# Point changes in a minibinder against a nicotinamidase-related amidase

The target was a nicotinamidase-related amidase from Bacteroidota.

Target sequence: MSNSCIVVIDPQKDFISESGNYAGRHNGIRQMLDAKEKINGLVHSVNKNHVIIVTSDYKKDQFGTGLSICIPGTEGHETDIDVDPAYTFMTKTQHSCFSSAGFIHHLKRNDIKRLLLCGFLAEYCVMQTALDALRLGYEVVLIQDSIGTGDDVQHRKEQMLISLKEQGAAVQNSFA

Starting binder sequence: MEKSAREIAEALKEFFEERGIEIGVKLAENNIEHADDDPMYPLMLLVNTMVKKGYDPEEILDVLGDEEVADYIRRMLGL

Every structure and effect described here was computed, and none was measured.

1. L45Y, in helix 3 of the starting binder, was disfavored by the calculation. It replaced an aliphatic side chain with a larger aromatic one, but neither version docked reliably, so no contact explained the difference. The starting binder remained the template, the best design so far.

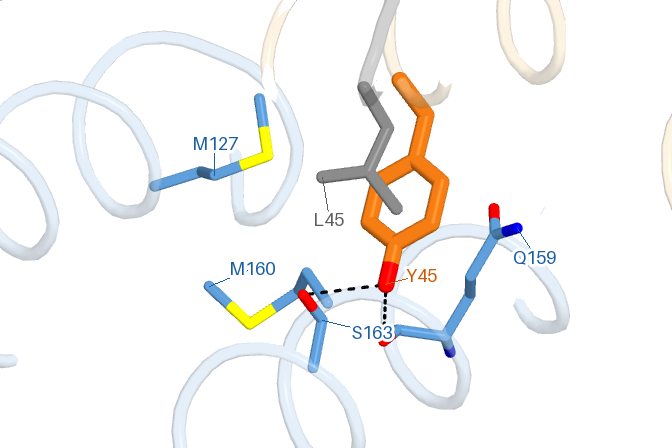
L45Y near target Met127, Gln159, Met160 and Ser163, with the old side chain in gray, the new one in orange and target residues in blue. In every panel, a dashed line is a polar contact in that particular model; the text follows the consensus of the predictions, so the two can differ.

2. N30S left predicted binding about the same. It shortened a polar side chain in helix 2, and the binder's placement on the target stayed uncertain. The change was not kept.

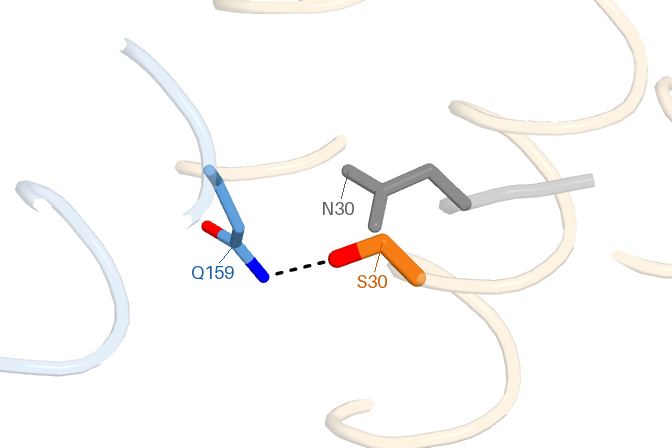
N30S beside target Gln159.

3. The mutant with L27K and L77D was predicted to bind more weakly. Leucines in helices 2 and 5 became charged, which may have cost hydrophobic packing, but there was no trustworthy complex in which to check this. Both were dropped.

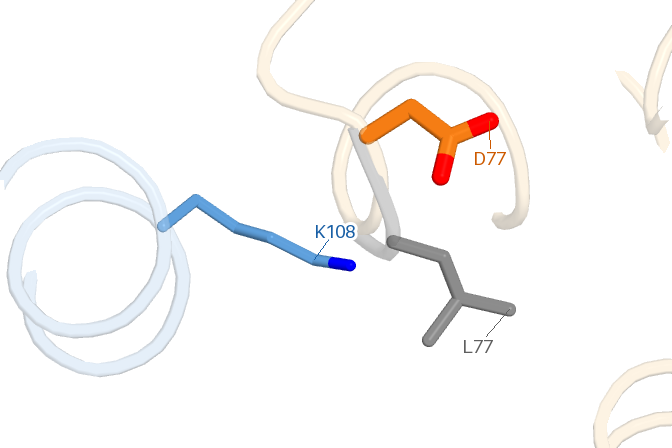
L77D near target Lys108, with the old binder laid onto the new pose.

4. Y41F and K52F together were predicted to be harmless, though no help. Removing a hydroxyl and a positive charge from helix 3 still gave no well-defined binding mode, and the template stood.

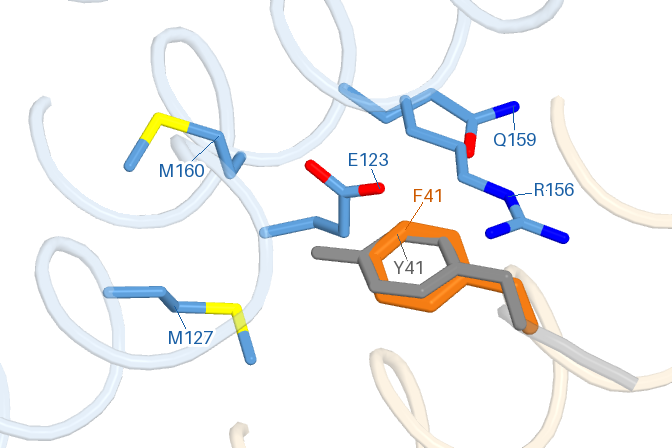
Y41F with target Glu123, Met127, Arg156, Gln159 and Met160.

5. L27F, P42S, M44L and N48K were computed to be unfavorable as a set. The first lay in helix 2 and the rest in helix 3. With docking still unresolved, the loss could not be traced to any one of them, and none was retained.

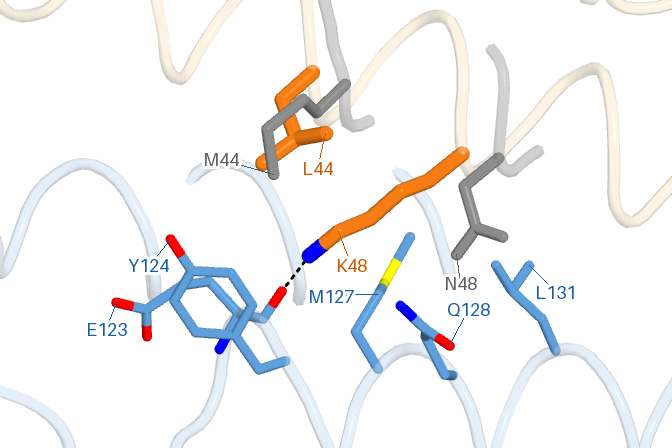
N48K and M44L near target Glu123, Tyr124, Met127, Gln128 and Leu131.

6. With N30S and Y41W, predicted binding was stronger. The binder now had a credible position on the target. Its Trp41 packed against target Glu123, Met127, Arg156 and Gln159, while its Ser30 also rested on Gln159. Since N30S alone had made little difference, the tryptophan probably mattered more, although it may have needed the serine. A broad indole ring can cover both a methionine and the nonpolar stems of long polar side chains. This mutant became the template.

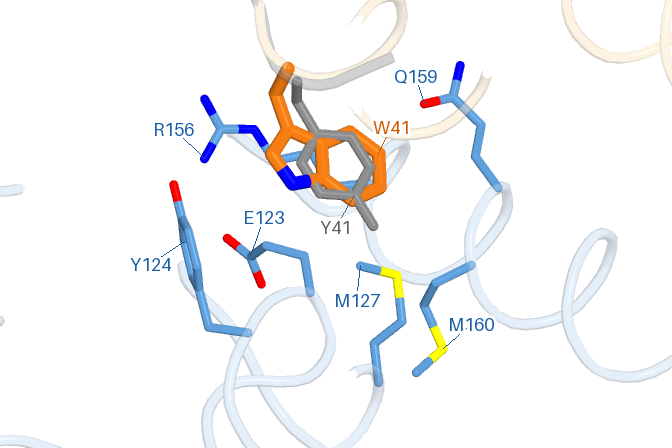
Y41W among target Glu123, Tyr124, Met127, Arg156, Gln159 and Met160.

7. The helix 3 pair T49I and K52M was favored by the calculation. Binder Lys52 had packed on target Leu131 with its charge close to that of Arg135. Met52 kept the Leu131 contact and added packing on Arg135 and Gln167, presumably relieving a repulsion. Ile49 gave up the threonine's hydrogen bond to target Ser163 and only grazed the surface. Elsewhere, binder Trp41 and Lys53 gained hydrogen bonds to Gln159 and Gln167, respectively. Both changes were carried forward, their separate effects unknown.

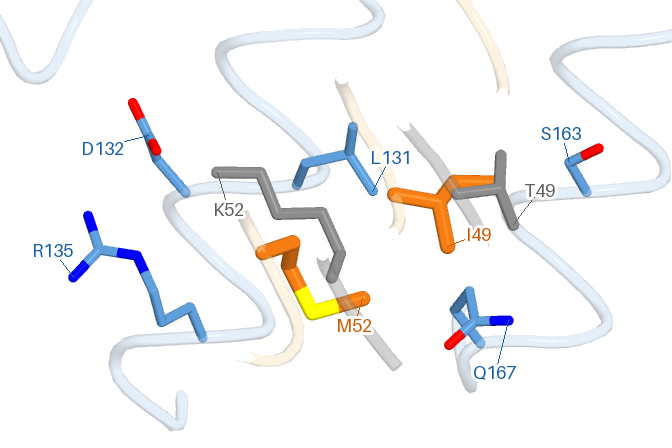
K52M and T49I with target Leu131, Asp132, Arg135, Ser163 and Gln167.

8. The mutant carrying M40K, P42V, V51I and M52Y, all in helix 3, was predicted to bind more tightly. The binder shifted, and its Tyr52 packed on target Glu166 and Gln167 and hydrogen-bonded to the Glu166 backbone, which methionine could not do in the same way. Lys40 and Ile51 merely brushed target Phe63 and Arg135, and Val42 made no lasting contact. In helix 2, Ile23 and Leu27 gained packing, while loop residue Asp38 lost its hold on target His155 and Arg156. Tyr52 was a plausible contributor but was not tested alone. All four entered the template.

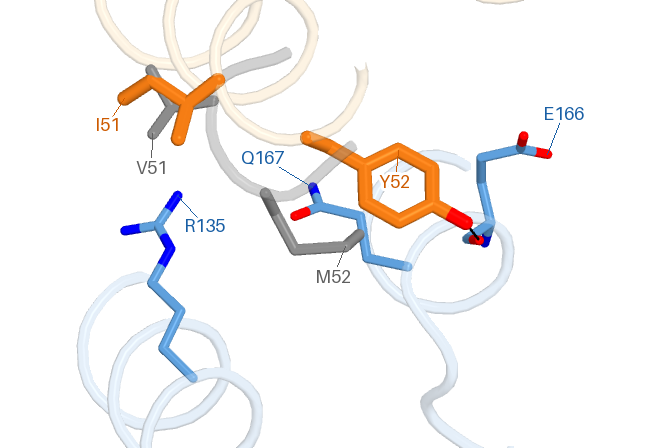
M52Y and V51I near target Arg135, Glu166 and Gln167, with the old binder laid onto the new pose.

9. W41Y with Y52Q was predicted to be harmful. Binder Tyr41 still packed on target Glu123 and Arg156 and hydrogen-bonded to Gln159, but it no longer covered Met127. Gln52 packed on and hydrogen-bonded to target Gln167 while losing Glu166. The new hydrogen bonds apparently did not make up for the aromatic surface removed, and the template was unchanged.

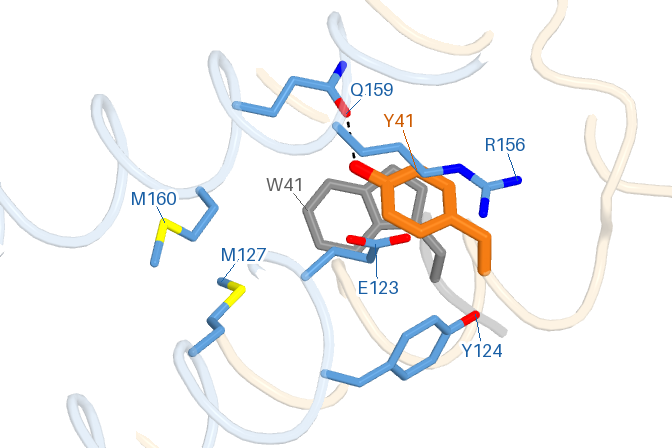
W41Y among target Glu123, Tyr124, Met127, Arg156, Gln159 and Met160.

10. Predicted binding was much weaker with V25A, N31M, Y52Q and V63K. In helix 2, Met31 lost the hydrogen bond that Asn31 had made to target Gln159, and Gln52 again let go of Glu166. The binder moved, breaking its Lys53 salt bridge to Glu166 and its Leu45 packing on Gln159. Positions 25 and 63 had no stable contact with the target, so any effect there may have come through the binder's own fold. The set was discarded.

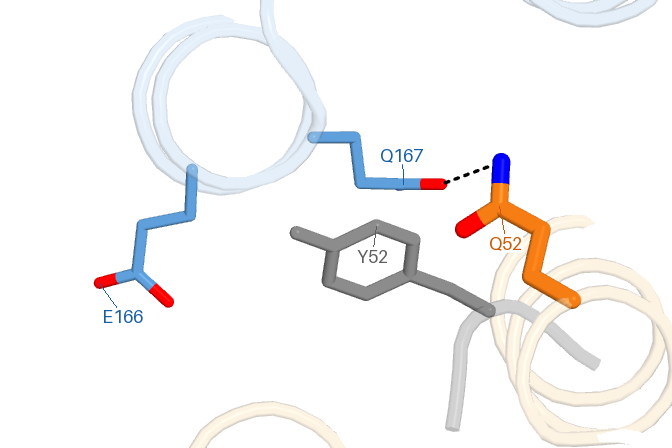
Y52Q beside target Glu166 and Gln167.

11. N48S, in helix 3, was computed to be roughly neutral. Both side chains packed on target Leu131, and the serine hydrogen-bonded to Gln167 where the asparagine had reached Arg135. Either small polar residue seemed to suit the site, and Asn48 stayed.

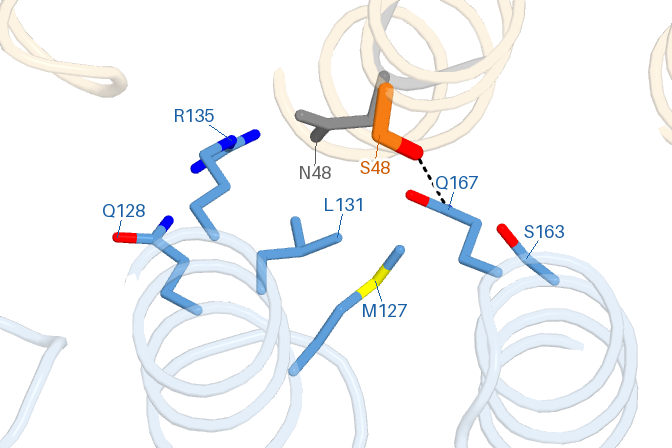
N48S with target Met127, Gln128, Leu131, Arg135, Ser163 and Gln167.

12. The combination of S30W, H34N, D37L and W41Q was strongly disfavored by the calculation. The complex could no longer be placed reliably. In the template, binder His34 had packed on target His155, and loop residue Asp37 had formed a hydrogen bond to His155 and a salt bridge to Arg156. Losing these along with the Trp41 ring was a likely cause, and bulk at position 30 may have added to it. None was adopted.

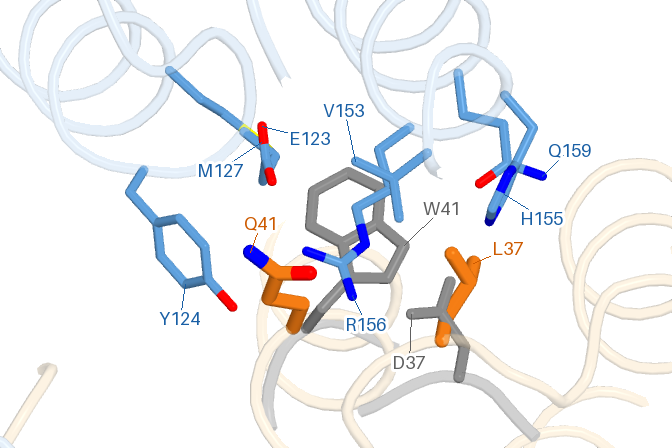
W41Q and D37L near target Glu123, Tyr124, Met127, His155, Arg156 and Gln159, with the mutant laid onto the template's pose.

13. I23N, K40F, L45Y and M76P gave a mutant predicted to bind far more weakly. It too lacked a dependable docking position. Binder Ile23 and Leu45 had packed on target Glu166 and Gln159, whereas Lys40 and Met76 had made only glancing contacts. Tyrosine at 45 had also been unfavorable alone in mutant 1, and proline could have disrupted helix 5. The template was retained.

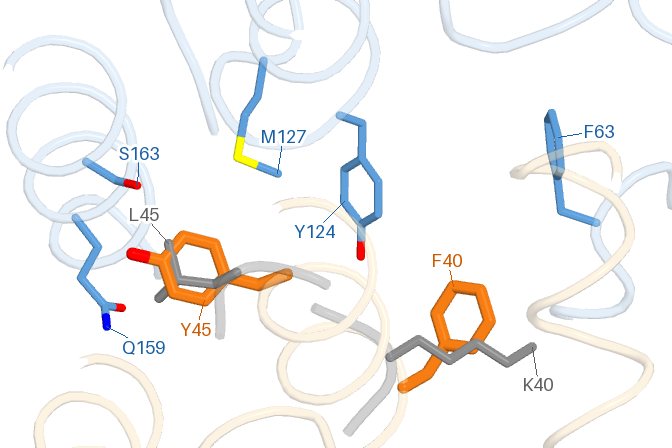
L45Y and K40F near target Phe63, Tyr124, Met127, Gln159 and Ser163.

14. M44Q, in helix 3, was computed to be highly favorable. Binder Met44 had lightly touched target Gln128, and Gln44 lightly touched Glu123 and Met127 as well. An amide may suit these partly polar surroundings, but such faint contacts did not explain the size of the gain. Elsewhere, binder Ser30 gained packing and a hydrogen bond with target Gln159, and Asp36 hydrogen-bonded to His155 as Asp37 lost its links to His155 and Arg156. This became the template.

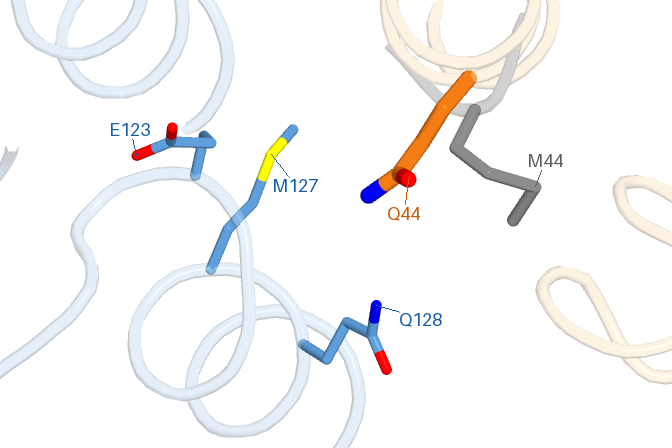
M44Q with target Glu123, Met127 and Gln128.

15. With L27V and L45R, predicted binding was much weaker. No reliable binding mode remained. Binder Leu27 had packed on target Gln159, Ile162 and Ser163, and Leu45 on Gln159. Valine may have been too short to reach, and arginine too long and charged for a packed site, but the two were not separated. Both were rejected.

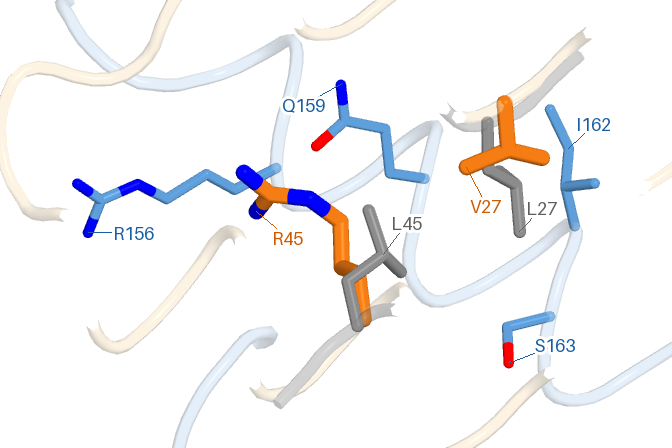
L27V and L45R near target Arg156, Gln159, Ile162 and Ser163, with the mutant laid onto the template's pose.

Mutant 14 was the best design, with a confidently modelled interface and far stronger predicted binding than the start. It carried N30S, M40K, Y41W, P42V, M44Q, T49I, V51I and K52Y.

Final binder sequence: MEKSAREIAEALKEFFEERGIEIGVKLAESNIEHADDDPKWVLQLLVNIMIYKGYDPEEILDVLGDEEVADYIRRMLGL

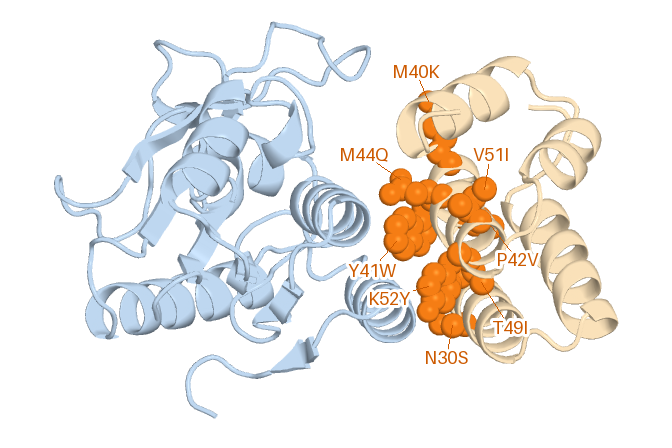
The whole final complex, with the target in pale blue, the binder in pale orange and side chains that differ from the start as orange spheres.

The predictions favored a binder that laid helices 2 and 3 against the target helix running from His155 to Gln167, with a large aromatic residue at each end. Binder Trp41 covered target Glu123, Met127 and Arg156 and hydrogen-bonded to Gln159, while Tyr52 engaged Glu166 and Gln167. Between them, aliphatic Ile23, Leu27 and Leu45 supplied packing. Polar side chains suited the rest: Ser30 by target Gln159, asparagine or serine at 48 by Leu131, and Gln44, the one change that gave a large predicted gain alone. At the edges, binder His34 packed on His155, Asp36 and Asp38 paired with Arg156, and Lys53 paired with Glu166.

The calculations argued against tyrosine at 45. On the weaker evidence of combined changes, they also disfavored smaller residues at 41, glutamine at 52, a positive charge at 52 near target Arg135, and replacing the packing leucines with charged or shorter side chains.